Engineer: The target is ATP-NAD kinase: MEPKKLGLMINPIAGMGGAVGLKGTDQMVAEARRRGAVPMANQRARTALTALLGLRDQITVYTCPGGMGGALAQEMGFSCVLLPGVESAEDTTSADTLHLARQMAEIGIDLLLFAGGDGTARDIYTAVGTGLTVLGIPAGVKIHSPVYARTPSDAGRLARRWLEGGVTAVQEAEVLDIDEDLYRREVIDTRLYGYLKIPLERGYTQNRKAGTPLSEAASIDSIAHELVGRMEPGVQYLIGAGTTTRGVMRLLGLKNTLIGVDLVLDGKLLANDLYGRQMLEAARGKKTRLIVTVTGGQGFLFGRGNQQITPEVIRELGRENILIAATREKLFQLRGQPLLVDTGDPLLDQELRGFYRVTTSYGESMICEVR

The starting minibinder is: DEDLEELMDFIEYIEFNIDWIEYNSGAGEAEKIIKEFLQKVFESAAKGKFNKKTLEEYKKEFRELLEEIFKKIR

Computed backbone of the complex, before any changes:
Amino acid sequence: MEPKKLGLMINPIAGMGGAVGLKGTDQMVAEARRRGAVPMANQRARTALTALLGLRDQITVYTCPGGMGGALAQEMGFSCVLLPGVESAEDTTSADTLHLARQMAEIGIDLLLFAGGDGTARDIYTAVGTGLTVLGIPAGVKIHSPVYARTPSDAGRLARRWLEGGVTAVQEAEVLDIDEDLYRREVIDTRLYGYLKIPLERGYTQNRKAGTPLSEAASIDSIAHELVGRMEPGVQYLIGAGTTTRGVMRLLGLKNTLIGVDLVLDGKLLANDLYGRQMLEAARGKKTRLIVTVTGGQGFLFGRGNQQITPEVIRELGRENILIAATREKLFQLRGQPLLVDTGDPLLDQELRGFYRVTTSYGESMICEVR
Amino acid sequence: DEDLEELMDFIEYIEFNIDWIEYNSGAGEAEKIIKEFLQKVFESAAKGKFNKKTLEEYKKEFRELLEEIFKKIR
């Protein structure tokens, strides 16, 4: 089988100015470096490429020498084809991006993986339109175009699935134009610049642009829309206690209990305020998932306030059937500390440890450690 | 491939914490320290020296690192 052709393009100065308080980085690279900024795009590209390490013998990376991709790909052990016309790109320009992207389109590469921000996405659109399948590695915290994966890790995962042939569908994703001066004055003004063709797999790319921070109530409603939209026909859902999970019951128009666990099937209420044996009997032999949120100021998932969800219920469901929801504000208040479990069963607590994806808004999630 | 998926989740968790520190404190020594830790993780991954045991050791090291950092920025 012929090796897949991966285009790699890194904007080495993307995201530099934000860390040291400068407006934009295109014209201020020297000043940003004097203030101690370090390039984020290279690190984010390295994260994405880490997901591809197992494919090094199955792909050839098309890129250019130096900081726009060649140095990193070679360092990581990928076979490379180095394209001409951009040399030692420590301080690359839009013209460099256009030139490299056009060469990749002429070659007919299988995927262009690029690290940058909204400006980089606009340059790629200008160069290739929808002529290539592309995927963005987010190289900053304020990236709005849905051509970018949610995280660098997700960019790598989606790229891997595409290159392995597990994802073959594509979609057109908006490229947004943002006035950076207005944005820095907290005036959001985004406009449609064009469309790029990206791999289609739900949950890996940015959905809608999130505007200014949502109120807690709006965040809870947004989480509810995501969770209800993902409910599967014929699957039971146990809805845990808490204000965040009450949003699910409110969206469904169902009577809920303040501190209880309620059972839902196909949008209909089956029971309110179940206790452990009732939950276990309801779940036995049926596909059942549990939706829980963090409770209390210390971030407990199980234990304090959720004792009716017994160790036996948790073992019956399995870790893969536990869905966690929390607002970004709540997770921020925990200051990066793990979410906690205290089920009363120390072996189960140990088995539950790990990283979980927490739904934080419509189409948005964060990875949290559970301990 | 389960080890790879857990590694990618761990890297994402490290990056999330870099973003939180930058949002709350701006660029500084704490952010630099976490980026240096992440580089060590990258080097291990590139050499194929990553399994469940070494990942758990890195997770413990990172938790201790975060505890020290968050004490200093309170």
């Amino acid at each position: 089988m012929e090796p897949k052709k991966l285009g790699l393009m890194i904007n080495p100065i993307a995201g530099m100015g934000g860390a040291v308080g400068l407006k934009g980085t295109d014209q201020m690279v020297a000043e940003a470096r004097r203030r101690g900024a370090v390039p984020m795009a290279n690190q984010r590209a390295r994260t994405a490429l880490t997901a591809l390490l197992g494919l090094r013998d199955q792909i050839t990376v098309y890129t250019c020498p130096g900081g726009m991709g060649g140095a990193l790909a070679q360092e990581m052990g990928f076979s490379c084809v180095l394209l001409p016309g951009v040399e030692s790109a420590e301080d690359t320009t839009s013209a460099d991006t256009l030139h490299l992207a056009r060469q990749m389109a002429e070659i007919g590469i299988d995927l262009l993986l690029f690290a940058g921000g909204d400006g980089t996405a606009r340059d790629i659109y200008t160069a290739v339109g929808t002529g290539l399948t592309v995927l963005g590695i987010p190289a900053g915290v304020k990236i709005h175009s849905p051509v970018y994966a949610r995280t660098p890790s997700d960019a790598g995962r989606l790229a891997r699935r595409w290159l392995e042939g597990g994802v073959t569908a594509v979609q057109e994703a908006e490229v947004l134009d943002i006035d950076e001066d207005l944005y820095r004055r907290e005036v959001i003004d985004t406009r449609l610049y064009g469309y790029l063709k990206i791999p289609l797999e739900r949950g890996y790319t940015q959905n809608r642009k999130a505007g200014t921070p949502l109120s807690e109530a709006a965040s809870i409603d947004s989480i509810a829309h995501e969770l209800v939209g993902r409910m599967e026909p014929g699957v039971q859902y146990l809805i845990g206690a808490g204000t965040t999970t009450r949003g699910v019951m409110r969206l469904l128009g169902l009577k809920n209990t303040l501190i209880g666990v309620d059972l839902v099937l196909d949008g209909k209420l089956l029971a309110n305020d179940l206790y452990g044996r009732q939950m276990l009997e309801a779940a036995r032999g049926k596909k059942t998932r549990l939706i829980v949120t963090v409770t209390g100021g210390q971030g407990f998932l199980f234990g304090r306030g959720n004792q009716q969800i017994t160790p036996e219920v948790i073992r019956e469901l399995g870790r893969e059937n536990i869905l966690i929801a929390a607002t970004r504000e709540k997770l921020f208040q925990l200051r990066g500390q793990p979410l906690l479990v205290d089920t009363g069963d120390p072996l189960l607590d140990q088995e539950l440890r790990g990283f979980y994806r927490v739904t934080t808004s419509y189409g948005e999630s964060m990875i949290c450690e559970v301990r | 491939d389960e080890d790879l998926e857990e590694l990618m989740d761990f890297i994402e968790y490290i990056e999330f914490n870099i973003d939180w520190i930058e949002y709350n404190s701006g660029a500084g020594e704490a952010e630099k320290i976490i980026k240096e830790f992440l580089q060590k993780v990258f080097e291990s991954a590139a050499k194929g020296k990553f399994n469940k045991k070494t990942l758990e050791e890195y997770k413990k090291e990172f938790r201790e690192l975060l505890e020290e950092i968050f004490k200093k920025i309170r």

Analyst: All structures and outcomes here are computed predictions, not measurements.

Engineer: With Glu5→Gln and Glu12→Tyr, would the binder hold the target more firmly?

Analyst: No, it is predicted to hold far less firmly. In the parent sequence, both glutamates form salt bridges with target Arg157, and Glu12 also engages target Arg357 and Thr151. The mutant cannot be placed reliably. Removing two negative charges from this arginine patch probably hurts, though neither mutation can be blamed alone.

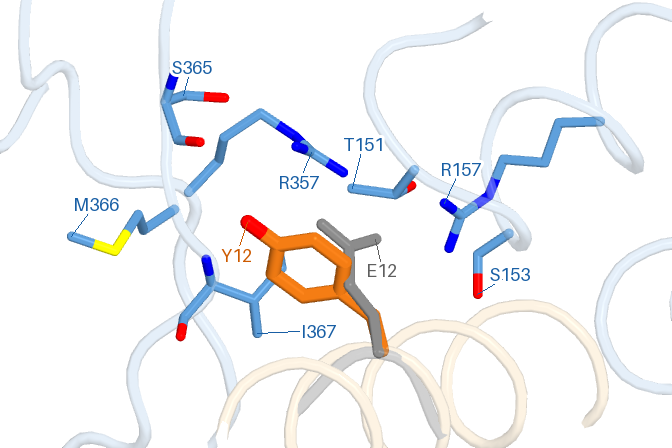
Glu12→Tyr overlaid on the parent pose near target Thr151, Arg157 and Arg357, with the old side chain gray, the new one orange and target residues blue. Here and below, any dashes link polar atoms that lie close in one sampled model; some don't hold up in repeat predictions, and the text doesn't count them.

Engineer: How does the Phe16→Asn, Phe70→Tyr mutant bind compared with the parent sequence?

Analyst: It is predicted to bind more tightly, and becomes the parent sequence. Asn16 keeps the contact with target Met366 and adds a hydrogen bond to the backbone of Ile367. Tyr70 still rests against target Arg335, now bonding to its backbone and touching Gly336. Both supply polar groups that phenylalanine lacks, which may explain the gain.

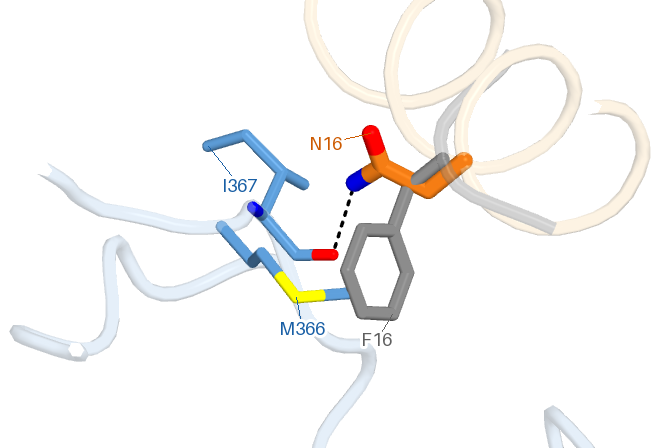
Phe16→Asn beside target Met366 and Ile367.

Engineer: How does Asn17→Gln with Glu22→Val fare?

Analyst: About equally in the prediction, so the parent sequence stays. Asn17 only grazes target Arg335 and Gly336, while Glu22 touches target Ala19 and hydrogen-bonds to its backbone. Neither replacement keeps a stable contact, suggesting these interactions contribute little.

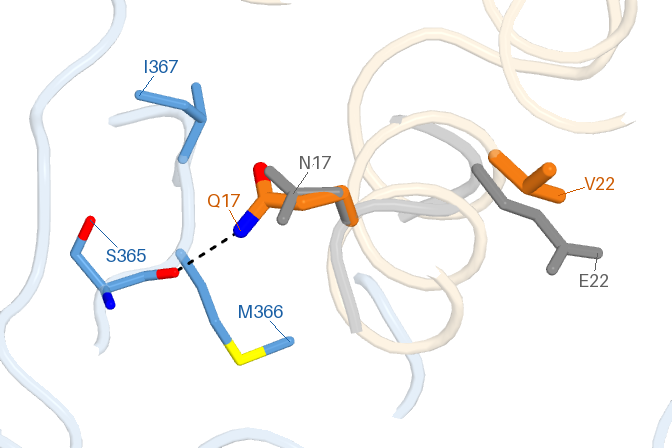
Asn17→Gln and Glu22→Val, with the old binder overlaid on the new pose and target Ser365, Met366 and Ile367 drawn.

Engineer: Should I worry that Ala45→Thr and Tyr70→Thr might wreck binding?

Analyst: Binding is predicted to worsen, so both are dropped. Binder position 45 only brushes the target either way. Thr70 loses tyrosine's packing and its hydrogen bond to the target's Arg335 backbone, probably because it is too short. That is the likelier cause, though binder Glu12 also loses its bond to target Thr151.

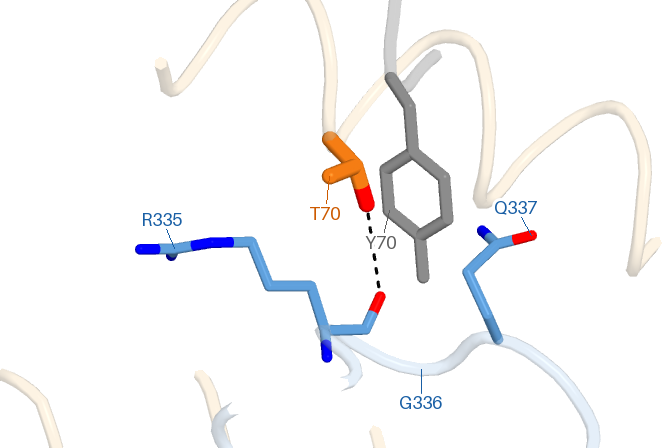
Tyr70→Thr beside target Arg335, Gly336 and Gln337.

Engineer: Would Leu4→Glu and Lys59→Arg give a firmer hold?

Analyst: No, the predicted hold is far weaker, and the parent sequence stands. Leu4 lightly touches target Thr50, Ala51 and Arg160, whereas Glu4 forms a salt bridge with that arginine. Binder position 59 lies against target Phe355 with either side chain. These contacts do not explain so large a loss.

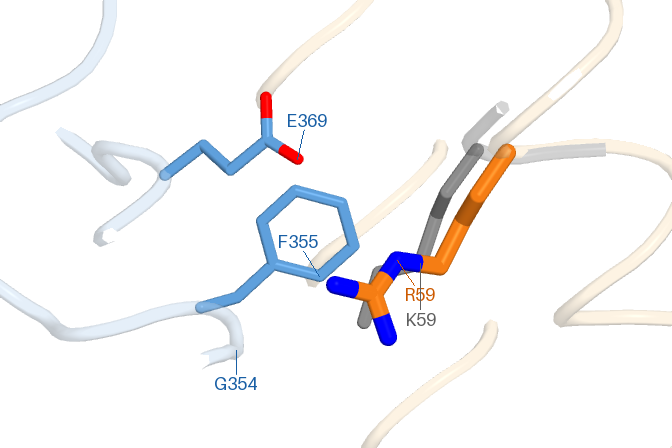
Lys59→Arg beside target Gly354, Phe355 and Glu369.

Engineer: Describe how the Glu15→Ala mutant binds relative to the parent sequence.

Analyst: It is expected to bind far more weakly, so Glu15 stays. The glutamate lies against target Thr47 and hydrogen-bonds to it, while alanine merely skims target Gln43. Binder Phe42 also loses its contact with Gln43. This single mutation isolates position 15, where a side chain able to reach the threonine and accept a hydrogen bond seems important.

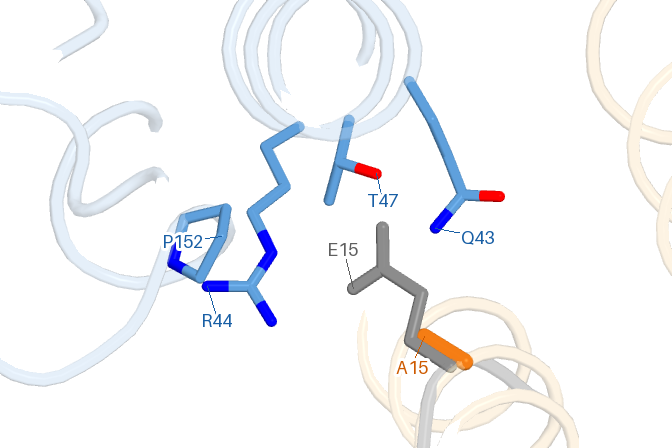
Glu15→Ala beside target Gln43, Arg44, Thr47 and Pro152.

Engineer: Briefly, how does Leu7→Thr with Tyr13→Glu fare?

Analyst: Worse in the prediction, and neither is kept. Position 7 loses only a faint contact with target Thr50. Tyr13 hydrogen-bonds to the target's Gly336 backbone and sits against Phe355, Cys368 and Glu369. Glu13 retains just the Phe355 contact and brings negative charge near Glu369. Repulsion and lost packing are plausible causes, and binder Trp20 loses contacts too.

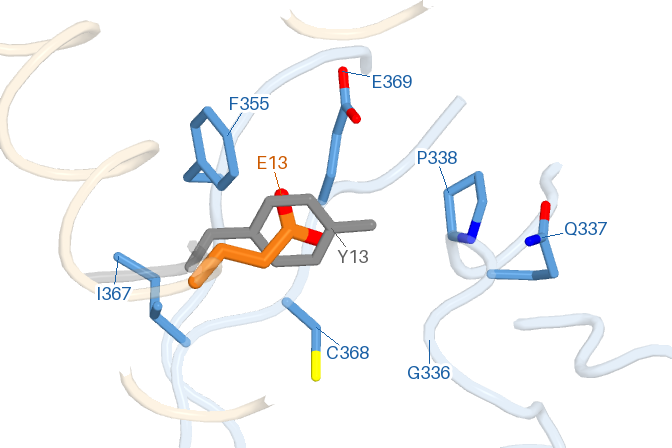
Tyr13→Glu among target Gly336, Phe355, Cys368 and Glu369.

Engineer: Are Lys59→Tyr and Tyr70→Glu cause for concern?

Analyst: Yes, predicted binding weakens, so the parent sequence is unchanged. Tyr59 keeps the contact with target Phe355 and adds a hydrogen bond to Glu369. Glu70 bonds to target Gln337 but gives up Arg335 and Gly336, and binder Tyr13 loses its bond to Gly336 as well. The new bonds apparently fail to make up for the lost grip on this target loop.

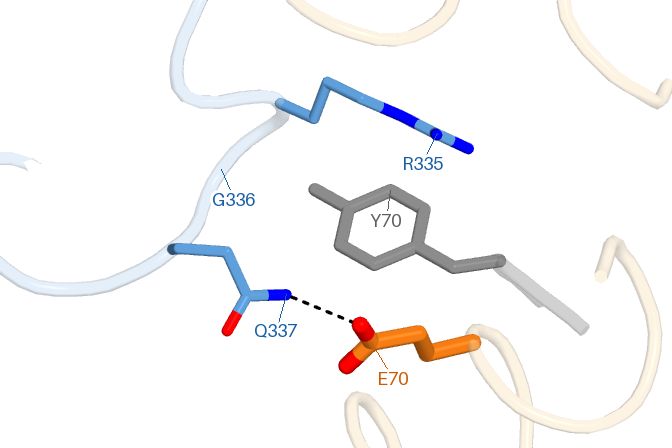
Tyr70→Glu beside target Arg335, Gly336 and Gln337.

Engineer: Would the binder hold on more firmly with Ile18→Phe and Tyr70→Phe?

Analyst: No, far less firmly in the model, and both are discarded. Ile18 grazes target Gln43, whereas Phe18 meets target Met40. Phe70 rests on target Phe332 and Arg335 but has no hydroxyl to bond with the backbone. Binder Trp20 also loses its bond to the Phe332 backbone. Those missing bonds may matter, but so may the extra bulk at position 18.

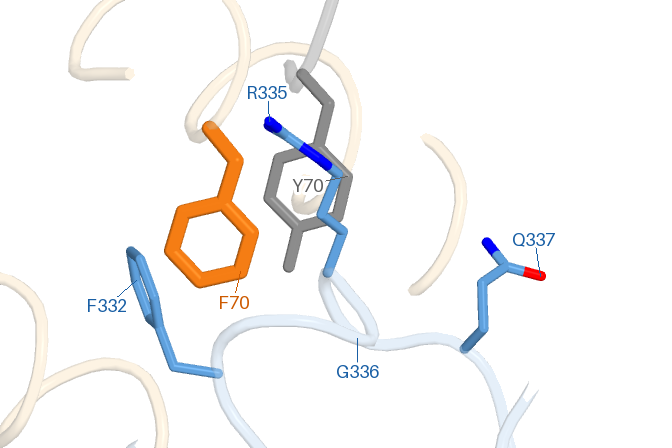
Tyr70→Phe beside target Phe332, Arg335, Gly336 and Gln337.

Engineer: How does the Ala46→Glu mutant compare with the parent sequence?

Analyst: Its predicted binding is tighter, and it becomes the parent sequence. Alanine offers only a backbone hydrogen bond to target Arg56. Binder Glu46 keeps that, forms a salt bridge with the target's Arg46, and lies against target Leu53 and Met76. The longer side chain seems to suit this spot twice over, with a charged tip for the arginine and a carbon stem for the hydrophobic neighbors.

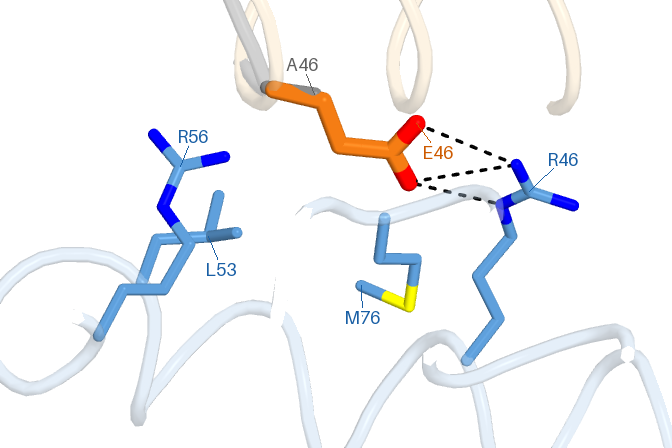
Ala46→Glu among target Arg46, Leu53, Arg56 and Met76.

Engineer: How does Trp20→Leu with Asn24→Phe fare?

Analyst: Better, by the prediction, and both mutations join the parent sequence. Just before the change, Trp20 rests only on target Phe332, and Asn24 has no lasting contact. Leu20 fits among target Arg328, Leu331, Phe332 and Met366, while Phe24 covers target Arg328, Glu329 and Phe332. Binder Lys59 also gains a salt bridge with target Glu369. Broader hydrophobic packing probably helps, but the credit belongs to the pair.

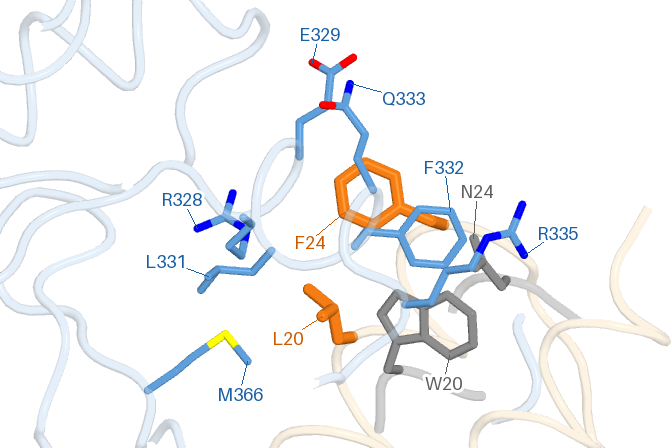
Trp20→Leu and Asn24→Phe beside target Arg328, Glu329, Leu331, Phe332 and Met366.

Engineer: I'm worried Glu12→Asp and Lys71→Asp might spoil binding. Should I be?

Analyst: No, predicted binding is about the same, though neither is carried forward. Asp12 keeps the hydrogen bond to target Thr151, adds one to Ser153, and switches its salt bridge from target Arg357 to Arg157. Asp71 pairs with target Arg335, where Lys71 has no stable partner. The mutations could each be neutral, or they could offset one another.

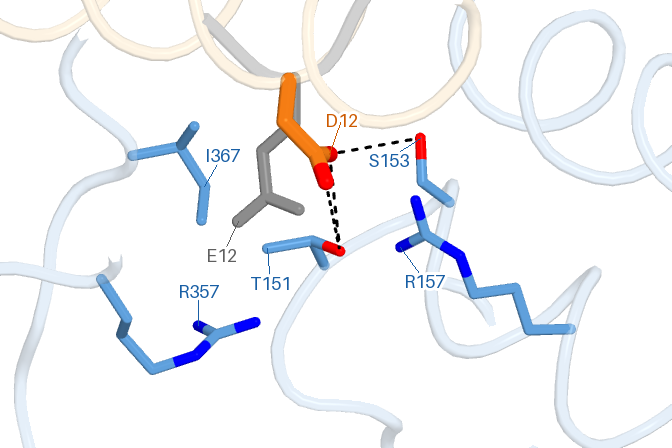
Glu12→Asp beside target Thr151, Ser153, Arg157 and Arg357.

Engineer: Would Glu12→Asp with Asn17→Gln make the hold firmer?

Analyst: No, the computed hold is weaker, so both are left out. Asp12 again trades target Arg357 for Arg157 and bonds to Ser153, but this time loses Thr151. Binder position 17 only brushes target Gly336 either way. The shorter acid may reach its partners less reliably. However, each mutation also appears in a mutant with little predicted change, so the cause is uncertain.

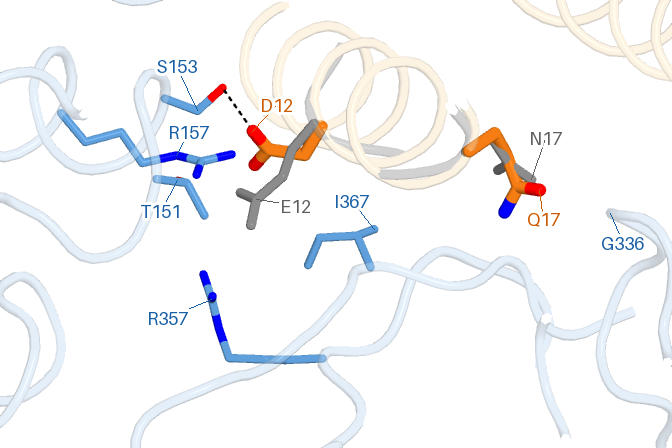
Glu12→Asp and Asn17→Gln with target Thr151, Ser153, Arg157, Gly336 and Arg357.

Engineer: Which design is best overall?

Analyst: The one carrying Phe16→Asn, Trp20→Leu, Asn24→Phe, Ala46→Glu and Phe70→Tyr, which is predicted to bind far better than the start: DEDLEELMDFIEYIENNIDLIEYFSGAGEAEKIIKEFLQKVFESAEKGKFNKKTLEEYKKEFRELLEEIYKKIR

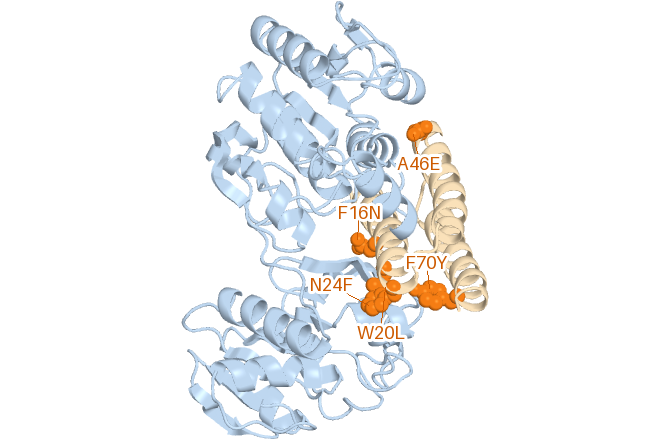
The final complex, with the target pale blue, the binder pale orange and side chains that differ from the start as orange spheres.

Engineer: What does this target want from a binder?

Analyst: The predictions favor a first helix that presents acids: Glu15 to target Thr47, and Glu5 and Glu12 to the target's Arg157 and Arg357 patch. On the same helix, they favor Tyr13 and Asn16 bonding to the target backbone, and hydrophobic Leu20 and Phe24 around target Phe332. The second helix benefits from Glu46 beside target Arg46, and the third appears to suit Tyr70 against the target's Arg335 loop. Only binder positions 15 and 46 are isolated by single mutations, so the rest is less certain.

The predictions argue against trimming Glu15 to alanine, neutralizing Glu5 and Glu12 together, or putting an acid at position 13 near target Glu369. Every mutant replacing Tyr70 also does worse. An added salt bridge is no guarantee either: the Leu4→Glu, Lys59→Arg mutant gains one, yet its predicted binding falls sharply.